The target is a carboxymuconolactone decarboxylase family protein.

Target sequence: MVPLPEPYRRFQEEYAQVWRAYDALGSAAHGAGPLDERSRALVKLGIAIGAQHEGAVHSHVRKALDAGVSKDEIRHAALLAVTTLGFPAMMAALTWVEDMLK

Starting minibinder: MGYFERYKELIEESGVDFDDLMDIIYEIEHNLLKGKSPEERLEYLKEYFTENAEKYFGNNSEEILKKVLEFLDQIFLYDIFFK

All structures and binding effects here come from computation, not measurement.

## Design 1: F4R

How does F4R fare against the reference, the best design so far, here the starting binder? Predicted binding is impaired. In the binder's first helix, Phe4 rests against target His58, Asp99 and Met100. Arginine gains a salt bridge and hydrogen bond to Asp99 but loses Met100, suggesting that charge pairing cannot replace the ring's packing.

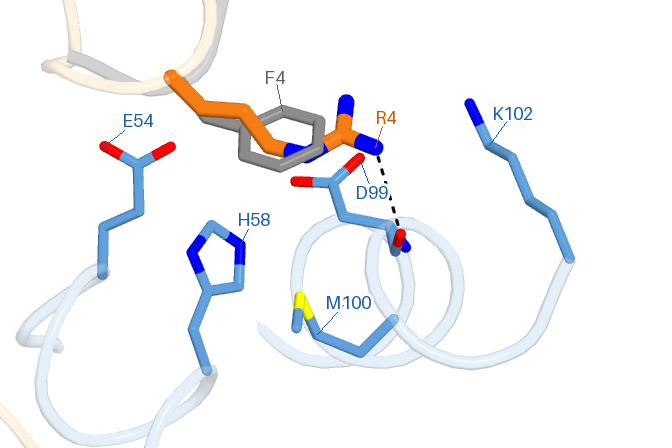
F4R, with the old side chain gray, the new one orange, and target residues including His58, Asp99 and Met100 blue. The close-ups each come from a single predicted structure, whose polar contacts are dashed; the discussion ignores those that don't recur across predictions.

## Design 2: E39D+F81A

What happens to binding with E39D+F81A? It is predicted to stay put. In helix 3, binder Asp39 only grazes target Leu4 and Tyr8, where Glu39 had no stable contact. In helix 4, Ala81 gives up the ring's packing against target Tyr8 and Trp19 but keeps the backbone hydrogen bond to target Tyr22. That ring may be dispensable, though it is not tested alone.

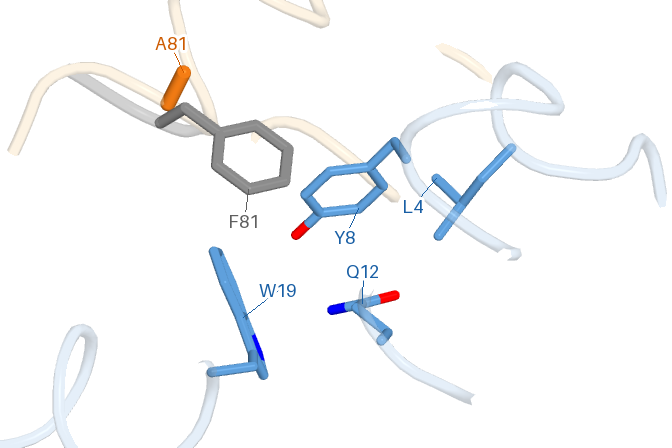
F81A beside target Tyr8 and Trp19.

## Design 3: Y3K+K46A

What is the impact of Y3K+K46A? Computed binding strength decreases. Binder Tyr3, in helix 1, packs against and hydrogen-bonds to target Glu54 and His58, whereas lysine merely brushes Glu54. Ala46, in helix 3, loses a faint contact with target Val2. Tyrosine seems the greater loss, but the paired mutations leave that open.

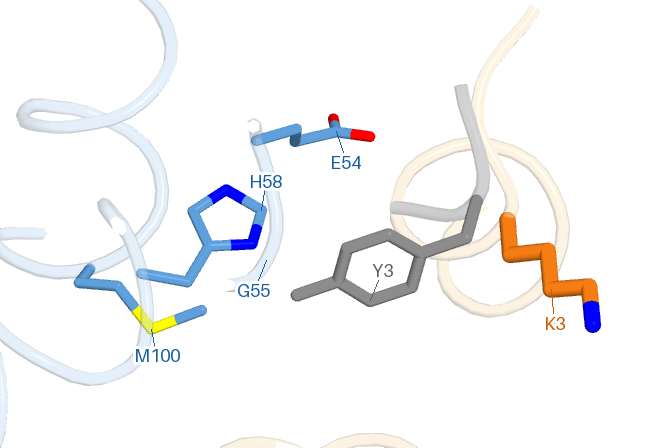
Y3K near target Glu54 and His58.

## Design 4: Y3L

Is Y3L a stronger binder than the reference? No, it is predicted to be much weaker. Leucine holds neither target Glu54 nor His58, and binder Phe82 loses its backbone hydrogen bond to target His60. Hydrophobicity alone appears insufficient at position 3.

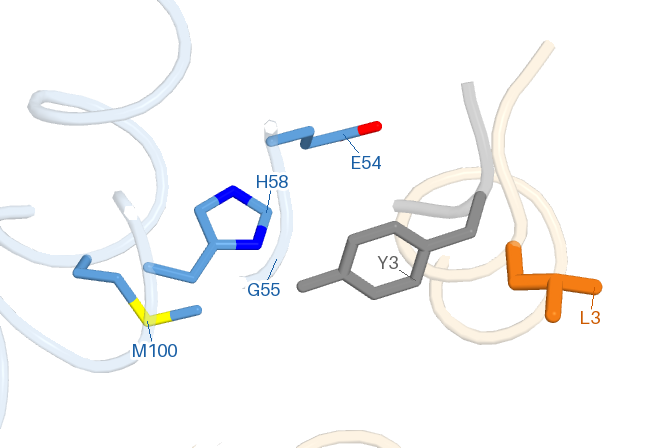
Y3L with target Glu54 and His58.

## Design 5: Y3M

How would you characterise Y3M? It impairs modelled binding. Flexible methionine only skims target Glu54, and the bond to target His60 disappears again. The replacements together suggest that this site favors tyrosine's flat ring and hydrogen-bonding hydroxyl.

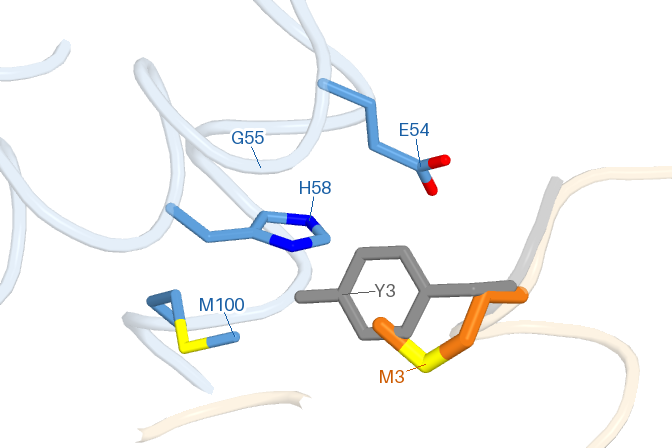
Y3M beside target Glu54 and His58.

## Design 6: F4K

Where does binding go with F4K? It falls sharply in the prediction. Like arginine, lysine keeps target His58 and forms a salt bridge with Asp99 but abandons Met100, again pointing to lost nonpolar packing. The contacts do not fully explain why lysine costs more.

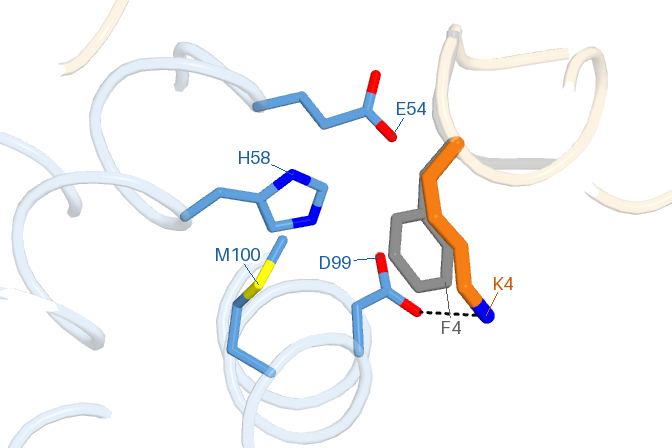
F4K among target His58, Asp99 and Met100.

## Design 7: D23T

What does D23T do to binding strength? The computed strength is essentially unaffected. Binder Asp23, in helix 2, scarcely reaches target Lys102, and threonine has no lasting contact, so there seems little to lose.

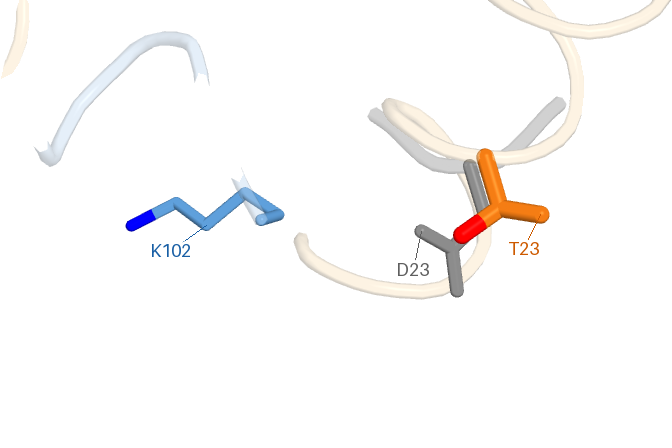
D23T near target Lys102.

## Design 8: E29Q

Does E29Q bind more strongly than the reference? No, it is modelled as weaker. Binder Glu29, in helix 2, forms a salt bridge with target Arg62, which neutral glutamine releases. Binder Ile75 also trades its packing against Arg62 for a backbone hydrogen bond. A looser hold on this arginine is the likely cost.

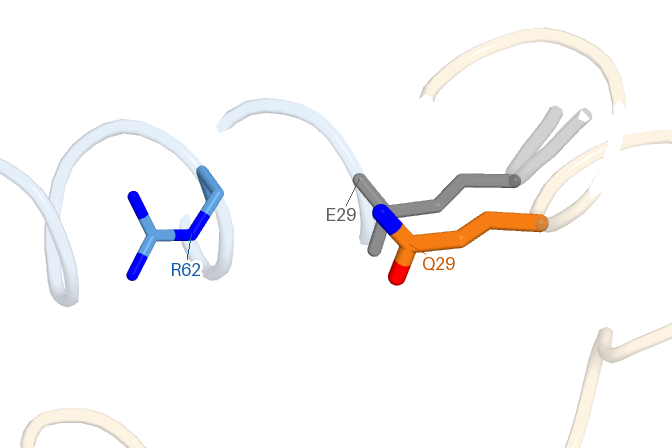
E29Q beside target Arg62.

## Design 9: F4Y+K83Q

What is the outcome of F4Y+K83Q? Predicted binding improves, and this design becomes the reference. Binder Tyr4 preserves the ring's contacts with target His58, Asp99 and Met100 and adds a hydrogen bond to the Asp99 backbone.

At the binder's C-terminus, Gln83 replaces a salt bridge to target Asp23 with a hydrogen bond, leaves target Gly26 and Lys44, and settles against target Tyr22. Neither mutation is tested alone, so neither can claim the gain.

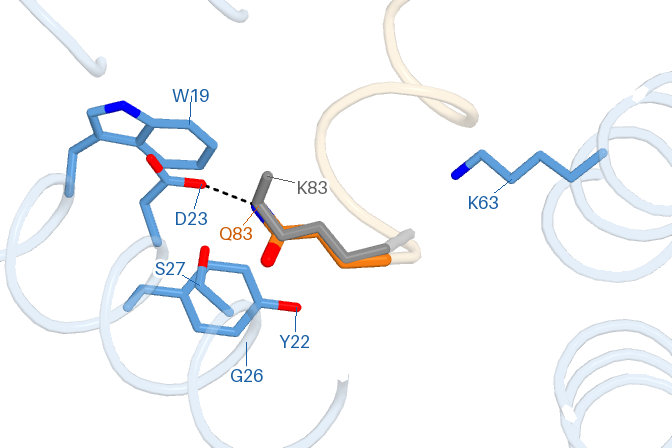
K83Q with target Tyr22, Asp23 and Gly26.

## Design 10: I80V

What happens to binding with I80V? It is expected to hold steady. In binder helix 4, valine lies against target Trp19 as isoleucine does, so the smaller hydrophobic side chain apparently suffices. The reference keeps Ile80.

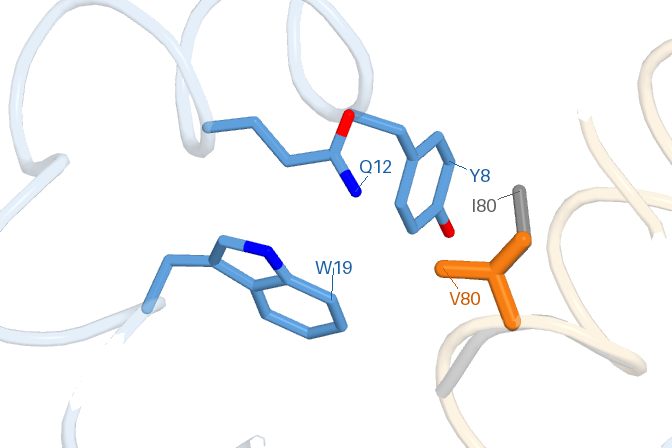
I80V near target Tyr8 and Trp19.

## Design 11: E29D+I80H

How does E29D+I80H affect binding strength? The prediction is a large decrease. Binder Asp29 retains the salt bridge to target Arg62, while His80 shifts from target Trp19 to Tyr8. A polar ring may suit that aromatic patch poorly, though the shorter acid could also contribute.

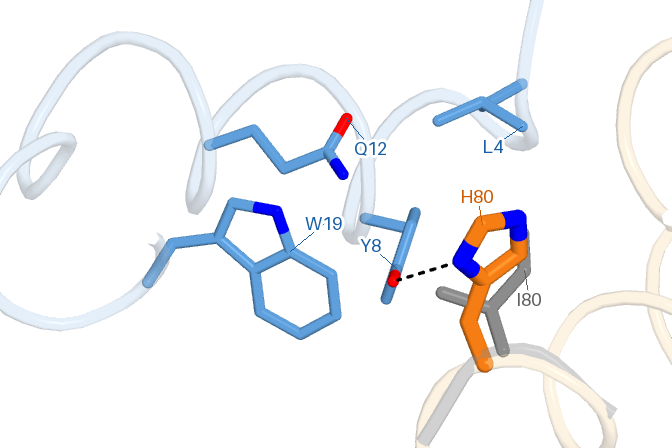
I80H beside target Tyr8 and Trp19.

## Design 12: Y4H+D73H

Is Y4H+D73H stronger than the reference? No, its computed binding is weaker. Binder His4 still meets target His58 and Asp99 but loses Met100 and the hydrogen bond to the Asp99 backbone. Position 73, in helix 4, has no stable contact before or after, making the smaller ring at position 4 the likelier cause.

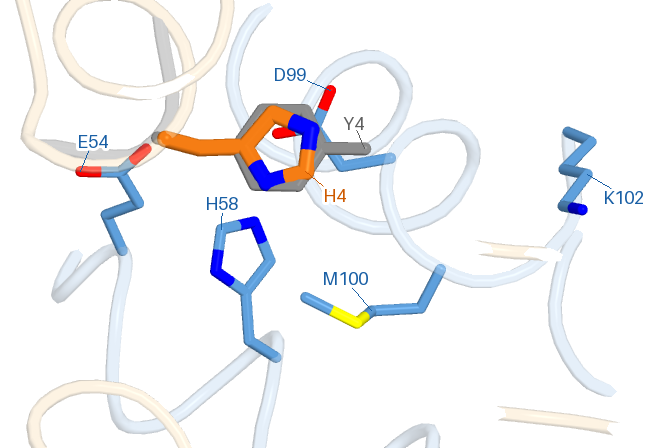
Y4H among target His58, Asp99 and Met100.

## Design 13: F76W

How does F76W turn out? Modelled binding is impaired. Binder Phe76, in helix 4, lightly touches target Arg62, whereas tryptophan leans on target Pro5. Meanwhile binder Ile75 loses its packing against Arg62, and binder Tyr78 its backbone hydrogen bond to target Ser59. The bulkier ring may unsettle its neighbours.

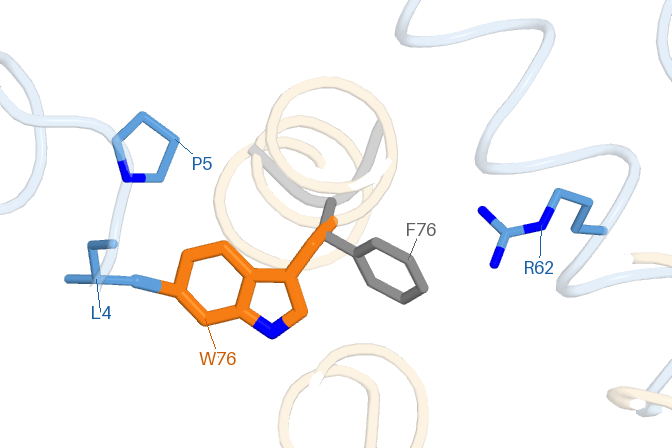
F76W with target Leu4, Pro5 and Arg62.

## Design 14: Y4N+R41Y

What becomes of binding with Y4N+R41Y? It is predicted to drop steeply. The mutations remove the binder ring that meets target His58, Asp99 and Met100, and the helix 3 arginine that pairs with target Asp66. The complex cannot be modelled reliably, so the new contacts and each mutation's share are unknown.

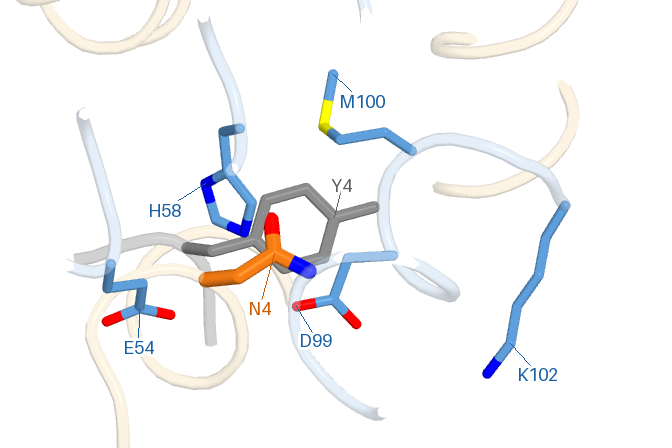
Y4N with target His58, Asp99 and Met100.

## Design 15: M22Y

What impact does M22Y have? Predicted binding strength is about the same. In helix 2, binder Met22 just reaches target Met100, while tyrosine packs against both Met100 and Lys102. Added contact need not bring a benefit, and the reference keeps methionine.

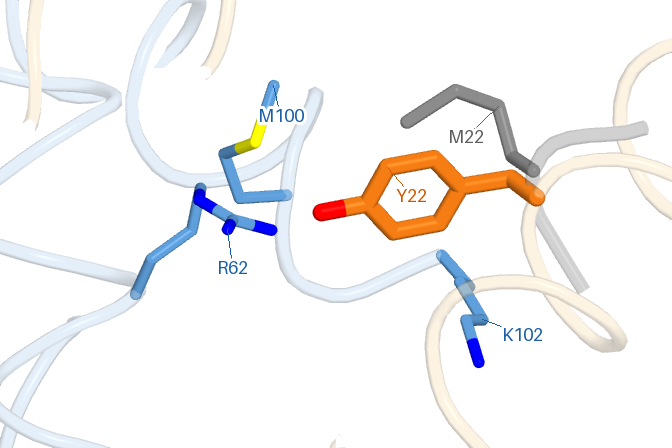
M22Y near target Met100 and Lys102.

## Design 16: E29Y

Does E29Y bind more strongly than the reference? Yes, it is predicted to, and it becomes the new reference. Binder Tyr29 packs against target Arg62 in place of the salt bridge, and aromatic rings generally pair well with arginine. Nearby, binder Tyr26 gains target Leu65, and binder His30 gains Arg62 and Leu65, although binder Phe81 leaves target Tyr8. Unlike glutamine, tyrosine seems to repay the lost charge with broader packing along helix 2.

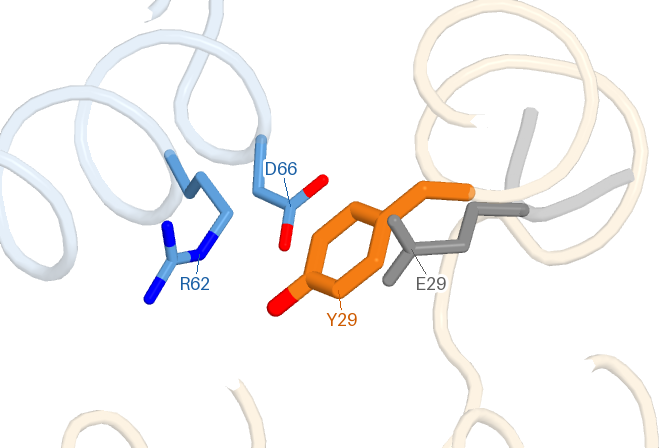
E29Y beside target Arg62 and Asp66.

## Design 17: E5R

How would you describe the effect of E5R? Computed binding is impaired. Neither side chain at this helix 1 position holds the target, yet binder Glu39, Leu42 and Lys46 lose contacts with target Leu4, Pro5 and Pro3, respectively. How the charge reversal would cause this is unclear.

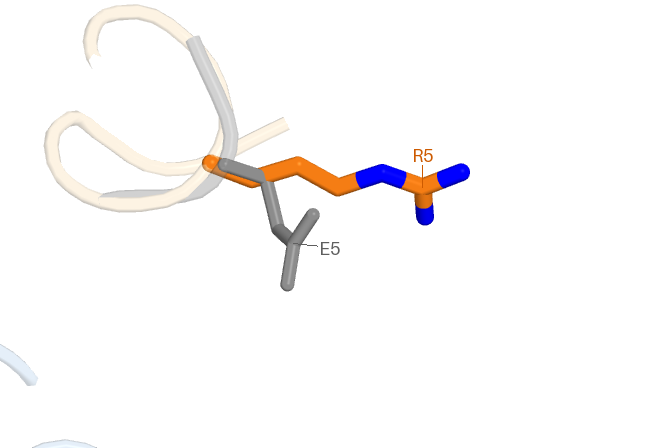
E5R, with no target residue close enough to draw.

## Design 18: D23E

What happens to binding with D23E? It likely stays put, according to the prediction. Binder Asp23 has only a glancing contact with target Lys102, and the longer glutamate finds no steady partner. The reference keeps aspartate.

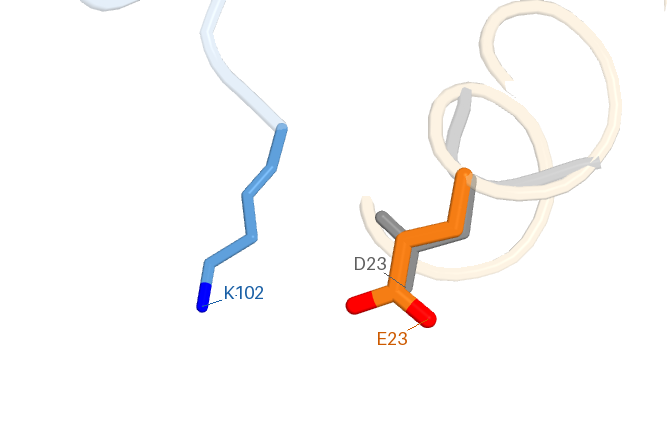
D23E near target Lys102.

## What does this target want?

The best design carries F4Y+E29Y+K83Q and is predicted to bind far better than the start, with a confidently modelled interface.

Final sequence: MGYYERYKELIEESGVDFDDLMDIIYEIYHNLLKGKSPEERLEYLKEYFTENAEKYFGNNSEEILKKVLEFLDQIFLYDIFFQ

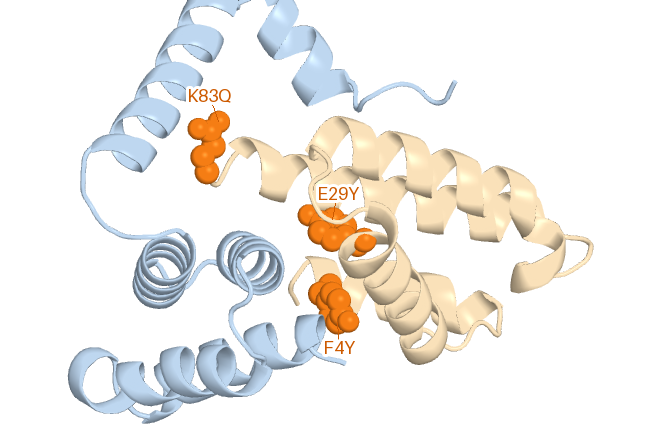
The final complex, with the target pale blue, the binder pale orange and the mutated side chains as orange spheres.

The predictions favor aromatic residues on binder helix 1: tyrosine at position 3 for target Glu54 and His58, and tyrosine or phenylalanine at position 4 to reach target Met100. On helix 2, they favor tyrosine at position 29 against target Arg62, supported by binder Tyr26 and His30.

The best design also keeps binder Arg41 paired with target Asp66, and binder Asp79 with target Arg62. Binder Tyr78 and Phe82 cover target His53 and Gly55, though none of these retained residues is tested alone. Binder position 80 accepts isoleucine or valine against target Trp19, and glutamine at 83 offers target Asp23 a hydrogen bond. Binder positions 22 and 23 tolerate the mutations tried.

The predictions argue against aliphatic or positively charged replacements at binder position 3, positive charges at 4 and 5, glutamine at 29 and tryptophan at 76. Less certainly, because the evidence comes from paired mutations, they also disfavor smaller polar residues at 4 and histidine at 80.